# Fitting a minibinder to an isochorismatase

How does a small protein grip a surface where greasy and polar groups sit side by side? That was the problem posed by this site on an isochorismatase from Bacillota. Aromatic rings and prolines offered surfaces to cover, while neighbouring amides and carboxylates needed either water or a polar partner.

The target sequence: MGKALLIIDMQVMPFVWKNYGGKPLYQEEKLLENTKCLINKARKRNSPVFYIMYTEPEGSPRSENQPLWQVHEQIAPAAHDHVIIKHYADSFLESELNTQLQDYGIDTLVMCGIQTDYCVDTTVKSGYSRGYKVELVKDCHSTYDSDGLTAVQIINHHNSILAQFAAIVHSSEVQF

The starting binder, 74 residues forming three helices and a tail: NMTPAQKEIFEFYEKLLPKLAEKADEKGLSEEQKKELYSQFKLTLDSAIKSGDVKKGKETLKNTAKLGDKEPRQ

Structure prediction before any mutation:
């Protein structure tokens, strides 16, 4: 019976999207700070850390091993951390995630990452449906403004509605 | 000392730079954002050079130069 940390899509591309003329990721520095603290907590307790990496086909700037595909340097994986390749919003769909979580006897998933209203939302619901206990770290996920909703509105809304599928916790409250 | 493949990839990268610069100005990027953009685009070039695959390298460079034209989601 154990906990794992799942770090969803915290790769370079979302953080540099603004440099390509896109929208900035909401509070990217705070996101990285809070996530780094979370990772340190997990590592101190020898809880497994899984980096879930969205991966596109060859020829894409987000294909495997491309610069924009890498995990953000401030939260880089350690040698013993796990990397899971995914191709969909659902981190479980056609990936090794479920198999590896079962191999470690994991029953509780602490989730953080990008985007609140896409991969995070989908993965929370998928984990819940598969029978995992989910803890969503409310200050460790983020997104962009959309056409009609600010990132703050999206984040707050999802922290509210995802409480039906997960325990919603602050990063300071998380224990491994 | 670049190989013919590496030179072809580099020349393609150089052809994309004016388009990238035009886009950066059109989008109103700050000087700091432009420095980051070019630094990041250089990393894509370095990756393509290391691979030596002309077709895939050019494709990745082309697609990277087009980032920001679409939503950040899939």
């Amino acid at each position: 019976m154990g906990k794992a940390l799942l770090i969803i899509d915290m790769q370079v591309m979302p953080f540099v999207w603004k440099n390509y003329g896109g929208k900035p990721l909401y509070q990217e520095e705070k996101l990285l700070e809070n996530t780094k603290c979370l990772i340190n907590k997990a590592r101190k307790r020898n809880s497994p850390v899984f980096y879930i990496m969205y991966t596109e086909p060859e020829g894409s700037p987000r294909s495997e091993n491309q610069p924009l595909w890498q995990v953000h340097e401030q939260i880089a994986p350690a040698a013993h951390d796990h990397v899971i390749i995914k191709h969909y919003a659902d981190s479980f769909l056609e990936s090794e995630l479920n198999t590896q979580l079962q191999d470690y006897g994991i029953d509780t998933l602490v989730m953080c990452g990008i985007q609140t209203d896409y991969c995070v939302d989908t993965t929370v619901k998928s984990g819940y449906s598969r029978g995992y206990k989910v803890e969503l770290v409310k200050d460790c996920h983020s997104t962009y403004d959309s056409d009609g909703l600010t990132a703050v509105q999206i984040i707050n809304h999802h922290n509210s509605i995802l409480a039906q599928f997960a325990a919603i916790v602050h990063s300071s409250e998380v224990q491994f | 000392n670049m190989t013919p493949a590496q030179k072809e990839i580099f020349e393609f990268y150089e052809k994309l730079l004016p388009k990238l610069a035009e886009k950066a100005d059109e989008k109103g990027l700050s000087e700091e954002q432009k420095k980051e953009l070019y630094s990041q685009f250089k990393l894509t070039l370095d990756s393509a050079i290391k691979s030596g695959d002309v077709k895939k390298g050019k494709e990745t460079l082309k697609n990277t130069a087009k980032l920001g034209d679409k939503e950040p989601r899939q």

All the structures and binding outcomes here were computed, and none was measured. Each variant was compared with its parent, the best design up to that point. Mutated residues always belong to the binder, and the partners they touch belong to the target.

## Gln33 to Phe and Lys70 to Met

Gln33, on the second helix, grazed target Lys18 and Asn19, while Lys70 in the tail brushed Trp17. The predicted outcome was a large loss of affinity. No reliable bound arrangement emerged, so there were no contacts to explain the cost of these hydrophobic replacements.

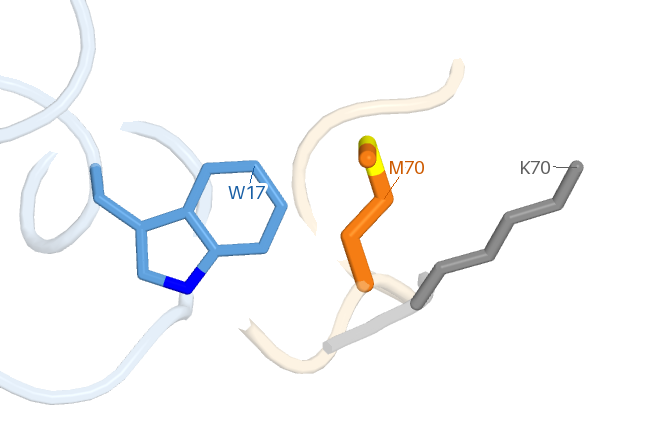
Lys70 to Met is overlaid on the parent's pose beside target Trp17, with the old side chain gray, the new one orange and target residues blue. Throughout, dashed lines are the polar contacts of just the one model drawn; the description keeps to bonds found in a majority of the models.

## Lys56 to Glu and Leu67 to Ser

On the third helix, Lys56 formed a salt bridge with target Glu58, and Leu67 nestled against Trp17, Tyr20 and Pro61. In terms of predicted binding, the variant was far inferior to the parent. It could not be placed with confidence. Charge repulsion and lost hydrophobic contact were both plausible causes.

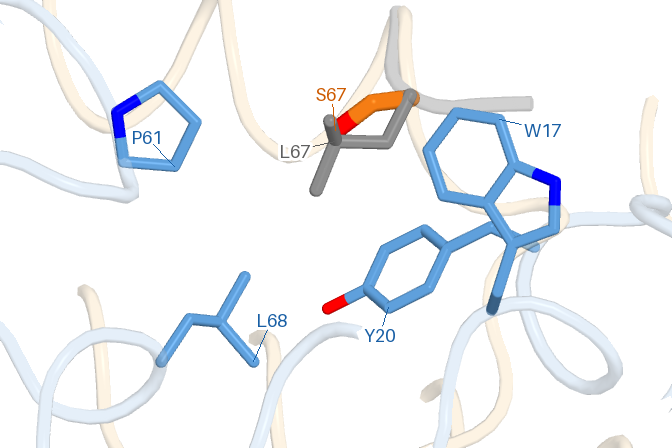
Leu67 to Ser is overlaid on the parent's pose among target Trp17, Tyr20, Pro61 and Leu68.

## Glu36 to Leu and Thr44 to Leu

Both positions lay on the second helix, Glu36 just reaching target Asn19 and Thr44 skimming Gln66 and Pro67. For this binder, the pair was predicted to hinder binding. Yet Leu36 rested against Asn19, and Leu44 against target Pro67 and Leu68. The added packing left the decline unexplained.

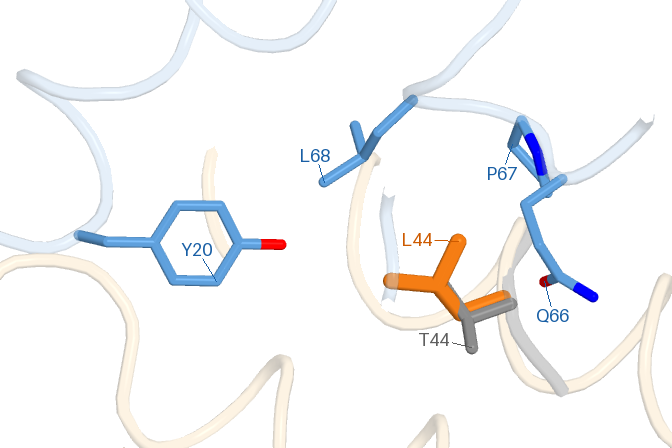
Thr44 to Leu is shown with target Tyr20, Gln66, Pro67 and Leu68.

## Thr60 to Val and Leu67 to Asn

Thr60, on the third helix, leaned on target Gln66, while Leu67 covered Trp17, Tyr20 and Pro61. Here, modelled binding worsened greatly. Val60 met target Gly59, Ser60 and Pro61, but Asn67 found no lasting partner. The binder shifted, and its Leu37 left target Asn19 and Tyr20. As with serine, a polar residue at 67 probably suited that patch of rings poorly.

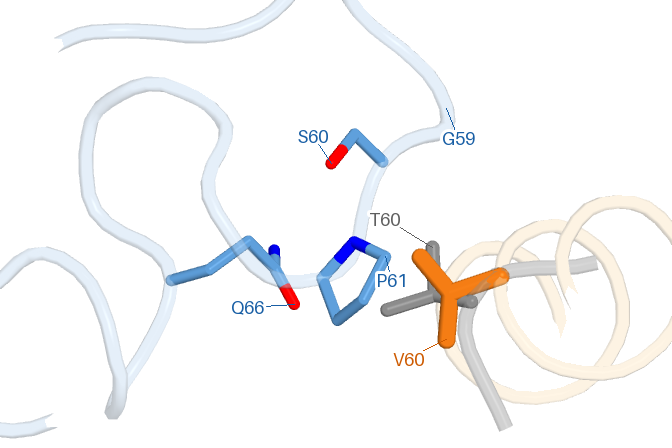
Thr60 to Val is shown with target Gly59, Ser60, Pro61 and Gln66.

## Thr60 to Asp and Lys70 to Met

In the parent, still the starting design, Thr60 touched target Gln66 and Lys70 lay at the edge of Trp17. The prediction was a large drop in affinity, with no dependable pose. Burying an aspartate may have been costly, though Met70 had also appeared in an earlier variant that could not be placed.

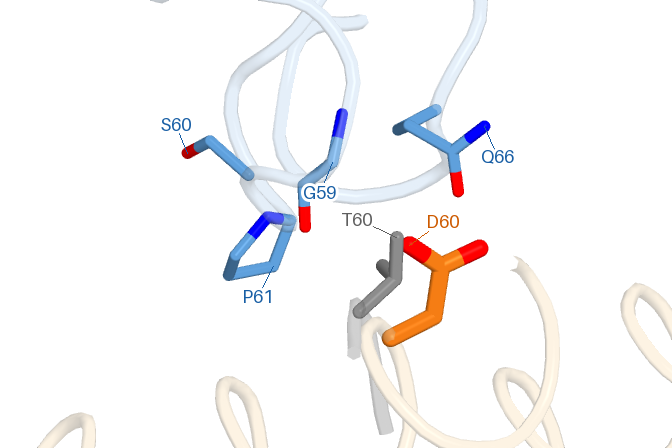
Thr60 to Asp is shown with target Gly59, Ser60, Pro61 and Gln66.

## Gln33 to Asn and Glu71 to Arg

Gln33 made only glancing contact with target Lys18 and Asn19, as did the tail's Glu71 with Trp17. In expected binding, this variant was superior to the parent, and it took the parent's place.

Asn33 remained peripheral. Arg71, however, lay against target Trp17, hydrogen-bonded to Gln115 and Thr143, and formed a salt bridge with Asp117. Nearby, the backbone of binder Lys70 bonded to Trp17, and binder Gln74 engaged Gln11 and Pro14. Arginine seemed the likelier contributor, since its long, positive side chain suits an aromatic surface beside an acid, but it was never tested alone.

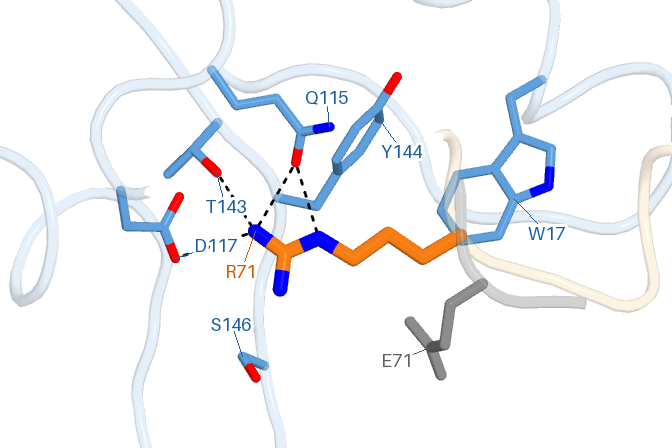
Glu71 to Arg is shown with target Trp17, Gln115, Asp117, Thr143 and Tyr144.

## Leu29 to Val and Ser47 to Asn

Leu29, in the loop after the first helix, touched target Asn19, and Ser47 on the second helix touched Pro67. These mutations were predicted to help binding, and both were carried forward. The old contacts survived, Asn47 added a hydrogen bond to target Gln66, and binder Asn33 settled against Asn19. The amide's longer reach at 47, a closer fit around the loop, or both could have been responsible.

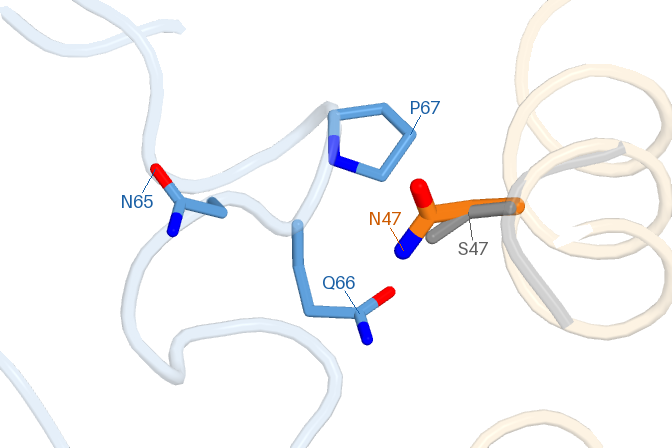
Ser47 to Asn is shown with target Asn65, Gln66 and Pro67.

## Leu43 to Phe and Gln74 to Lys

Leu43, on the second helix, rested on target Pro67. The terminal Gln74 by now lay against Asp9, Pro14 and Tyr54, hydrogen-bonded to Gln11 and Arg62, and paired its backbone with those of Gln115 and Cys119. The consequence of replacing both was much weaker computed binding.

The binder moved, with Phe43 meeting target Ser60, Pro61 and Gln66, and Lys74 merely brushing Tyr118. Losing the terminal network probably mattered, although either mutation could have dislodged it.

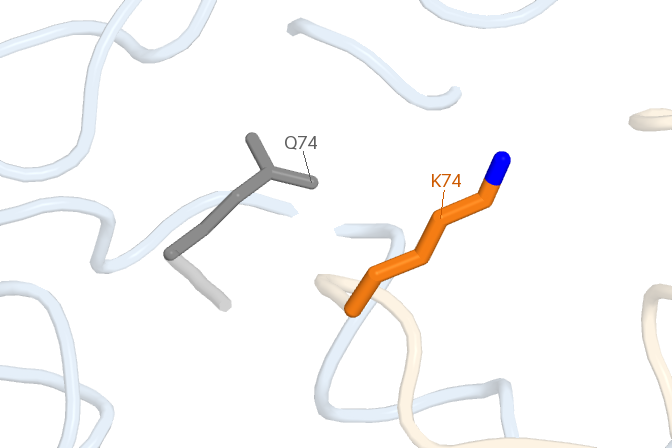
Gln74 to Lys is shown with the parent overlaid on the new pose and no target residue near enough to draw.

## Leu43 to Phe and Thr64 to Val

Leu43 contacted target Pro67, and Thr64 on the third helix contacted Tyr20 and Pro61. A large loss of affinity was predicted. Phe43 had no consistent partner, Val64 kept only Pro61, and binder Glu36 lost its hydrogen bond to Asn19. Phenylalanine had now left Pro67 in both variants containing it, suggesting that the ring fitted poorly there.

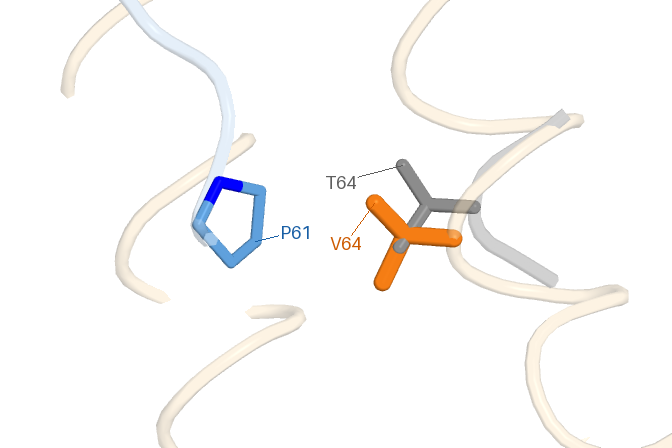
Thr64 to Val is shown beside target Pro61, with the parent overlaid on the new pose.

## Glu36 to Asp, Leu37 to Gln and Gly68 to Ala

Glu36 hydrogen-bonded to target Asn19, and its neighbour Leu37 lay against Asn19 and Tyr20. Gly68, on the third helix, skirted Trp17 and the stretch from Tyr20 to Gly22. As modelled, the variant bound far less well than the parent.

Gln37 kept the packing and bonded to the backbone of Asn19, but Asp36, perhaps too short, hardly reached that residue. Ala68 grazed Tyr20. Farther away, binder Gln74 lost its bonds to Gln11 and Gln115, so the cost may have been spread across the interface.

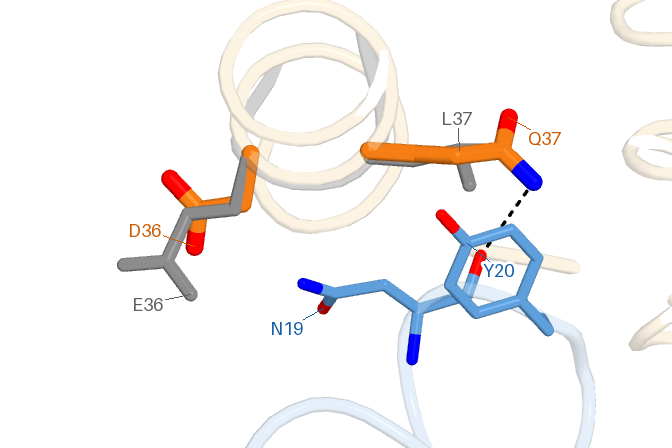
Leu37 to Gln and Glu36 to Asp are shown with target Asn19 and Tyr20.

## Glu36 to Lys, Leu37 to Val and Asn63 to His

Glu36 and Leu37 held target Asn19 and Tyr20 between them, while Asn63 on the third helix touched Pro61 and bonded to the backbone of Gly59. For this binder, the combination was expected to hinder binding severely. All the new side chains packed against the target, but the hydrogen bonds from positions 36 and 63 disappeared. New bonding between binder Thr60 and Gly59 apparently did not compensate.

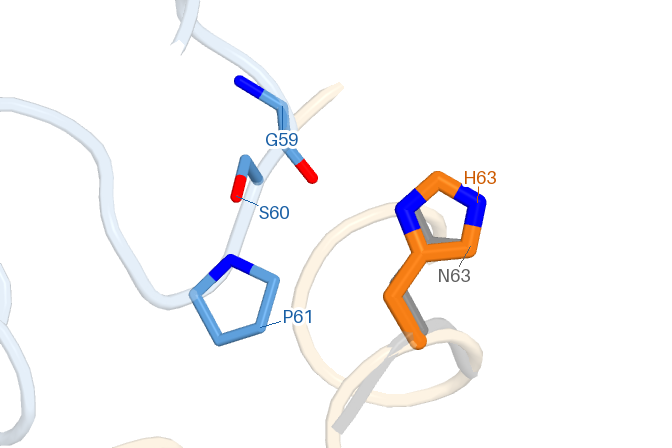
Asn63 to His is shown with target Gly59, Ser60 and Pro61.

## Asn47 to Ile and Gly68 to Ala

Asn47 bonded to target Gln66 and touched Pro67, while Gly68 sat lightly against the region around Tyr20. With these mutations, predicted binding worsened sharply. Ile47 covered Gln66 and Pro67 without the hydrogen bond, Ala68 pressed on Tyr20, and binder Gln40 left target Val16. The missing amide or crowding at 68 could have explained it.

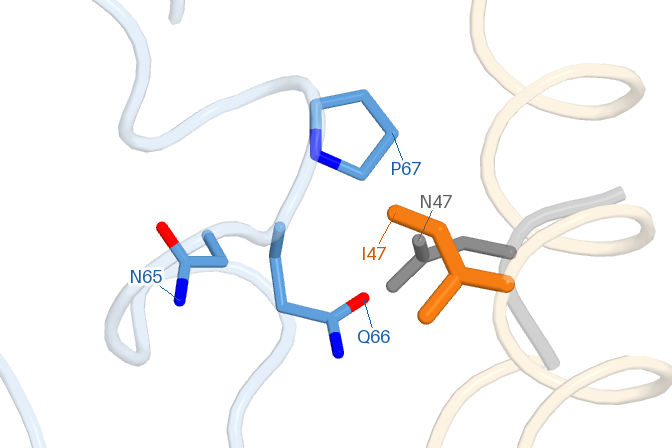
Asn47 to Ile is shown with target Asn65, Gln66 and Pro67.

## Leu37 to Ala, Gln40 to Glu and Thr44 to Val

Along the second helix, Leu37 touched target Asn19 and Tyr20, Gln40 touched Val16, and Thr44 skimmed Gln66 and Pro67. The predicted outcome was a gain of affinity, and this variant became the parent.

Glu40 lay against target Val16, Tyr20 and Leu68 and hydrogen-bonded to Asn19 and Tyr20. Ala37 kept leucine's partners, Val44 stayed marginal, and binder Leu20 reached target Tyr20. A carboxylate readily accepts hydrogen bonds from amides and phenols, and the smaller alanine may have made room for it, but the contributions were not separated.

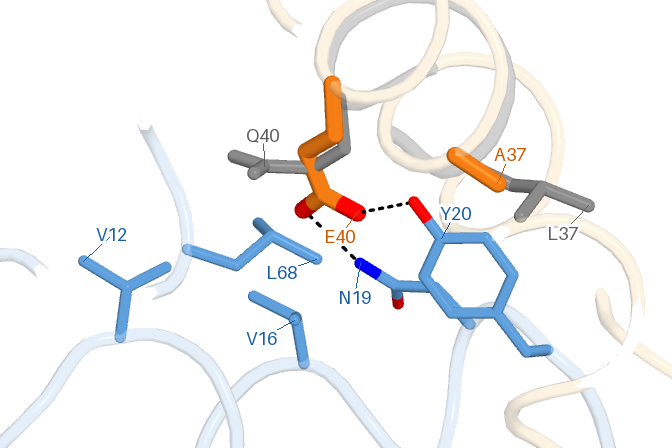
Gln40 to Glu and Leu37 to Ala are shown with target Val16, Asn19, Tyr20 and Leu68.

## Lys70 to Asp, Arg73 to Lys and Gln74 to Ile

In the tail, Lys70 bonded through its backbone to target Trp17, Arg73 brushed Tyr54, Arg62 and Tyr118, and Gln74 held its network around Gln11, Arg62 and Gln115. In predicted binding, the variant was about on par with the parent, which was retained.

Asp70 kept the backbone bond and added a salt bridge to target Lys23, while Lys73 grazed Arg62. Ile74 fitted against Tyr54, Ala89 and Cys119, its backbone bonding to Arg62 and Gln115. Such gains may have offset losses, including the packing of binder Arg71 on Trp17.

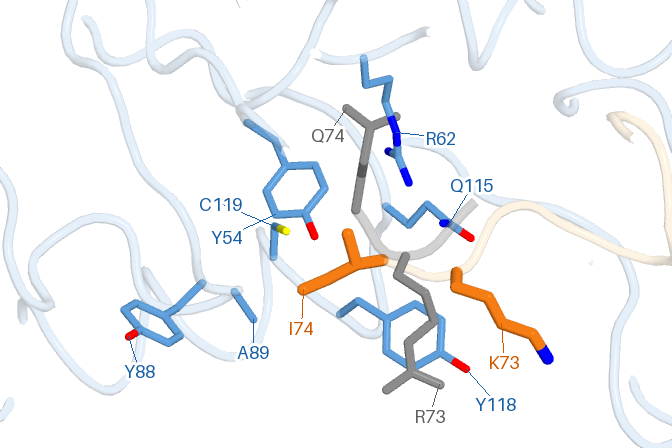
Gln74 to Ile and Arg73 to Lys are shown with target Tyr54, Arg62, Ala89, Gln115 and Cys119.

## Glu36 to Tyr, Ala37 to Glu and Arg73 to Pro

Glu36 bonded to target Asn19, Ala37 sat against Asn19 and Tyr20, and Arg73 loosely bordered Tyr54, Arg62 and Tyr118. Together, the mutations were computed to hinder binding greatly. No credible pose remained, so crowding near Asn19 or a tail distorted by proline could only be guesses.

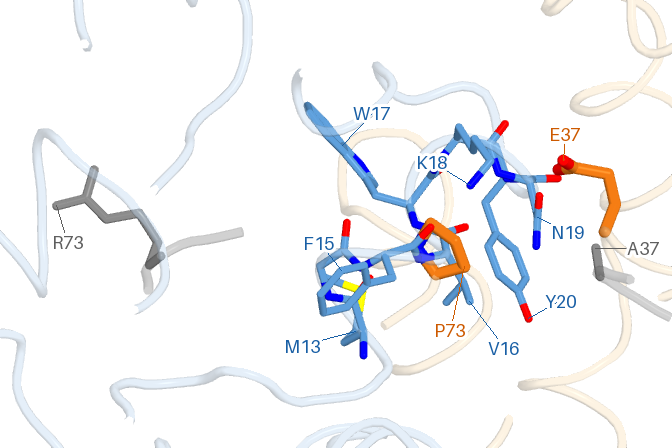
Arg73 to Pro and Ala37 to Glu are overlaid on the parent's pose beside target Met13 through Tyr20.

## Ala37 to Gln and Lys56 to Glu

Ala37 faced target Asn19 and Tyr20, and Lys56 lay along Glu58, now without a salt bridge. Modelled binding became far worse, and the binder's placement was uncertain. Both variants with Glu56 had ended this way, consistent with repulsion from Glu58, though glutamine might also have crowded position 37.

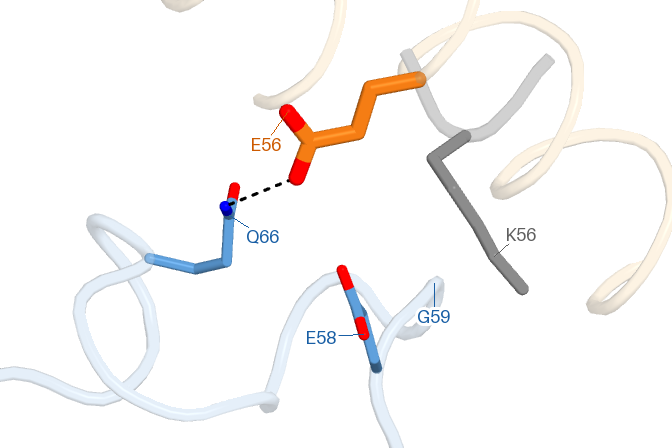
Lys56 to Glu is shown with target Glu58, Gly59 and Gln66.

## Lys56 to Thr and Gly68 to Leu

Lys56 touched target Glu58, and Gly68 lightly bordered Trp17 and Tyr20 through Gly22. The prediction was a loss of affinity. Thr56 still reached Glu58, and the new leucine met Tyr20, but binder Leu20 and Thr64 lost that tyrosine, and binder Lys27 left Gly21. The added bulk may have displaced existing contacts.

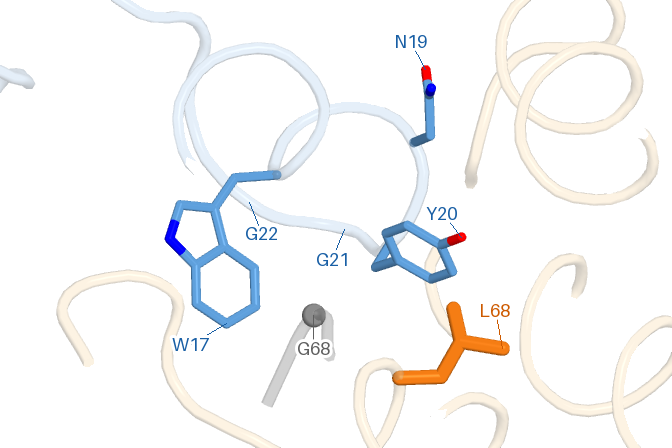
Gly68 to Leu is shown with target Trp17, Asn19, Tyr20, Gly21 and Gly22.

## What this target wants from a binder

The best design combined Leu29 to Val, Gln33 to Asn, Leu37 to Ala, Gln40 to Glu, Thr44 to Val, Ser47 to Asn and Glu71 to Arg. It was predicted to bind far better than the start, through a confidently modelled interface.

Its sequence: NMTPAQKEIFEFYEKLLPKLAEKADEKGVSEENKKEAYSEFKLVLDNAIKSGDVKKGKETLKNTAKLGDKRPRQ

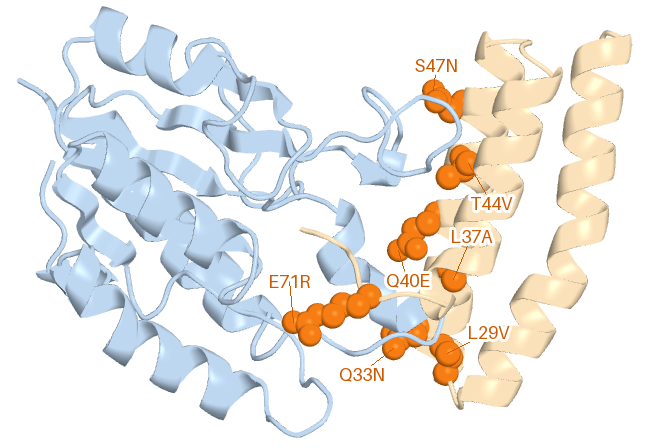
The final complex is shown with the target pale blue, the binder pale orange and side chains that differ from the start as orange spheres.

Because mutations always came in groups, preferences at single positions remain inferences. The predictions favored polar side chains that both packed and hydrogen-bonded: Arg71 beside target Trp17, Gln115 and Asp117, Asn47 at Gln66 and Pro67, and Glu40 at Asn19 and Tyr20, with a small alanine nearby at binder position 37.

They also favored keeping binder Leu67 against target Tyr20 and Pro61, binder Leu43 on Pro67, and the hydrogen bonds from binder Glu36 and Asn63. The tail's end was best kept seated near target Tyr54 and Gln115, where glutamine or isoleucine could serve.

The changes to avoid, by these predictions, were an acid at binder position 56, a polar residue at 67, phenylalanine at 43, methionine at 70, lysine at 74 and anything larger than glycine at 68. Extra hydrophobic contact was no guarantee of better predicted binding, and the favored designs covered the target's rings while also partnering the polar groups beside them.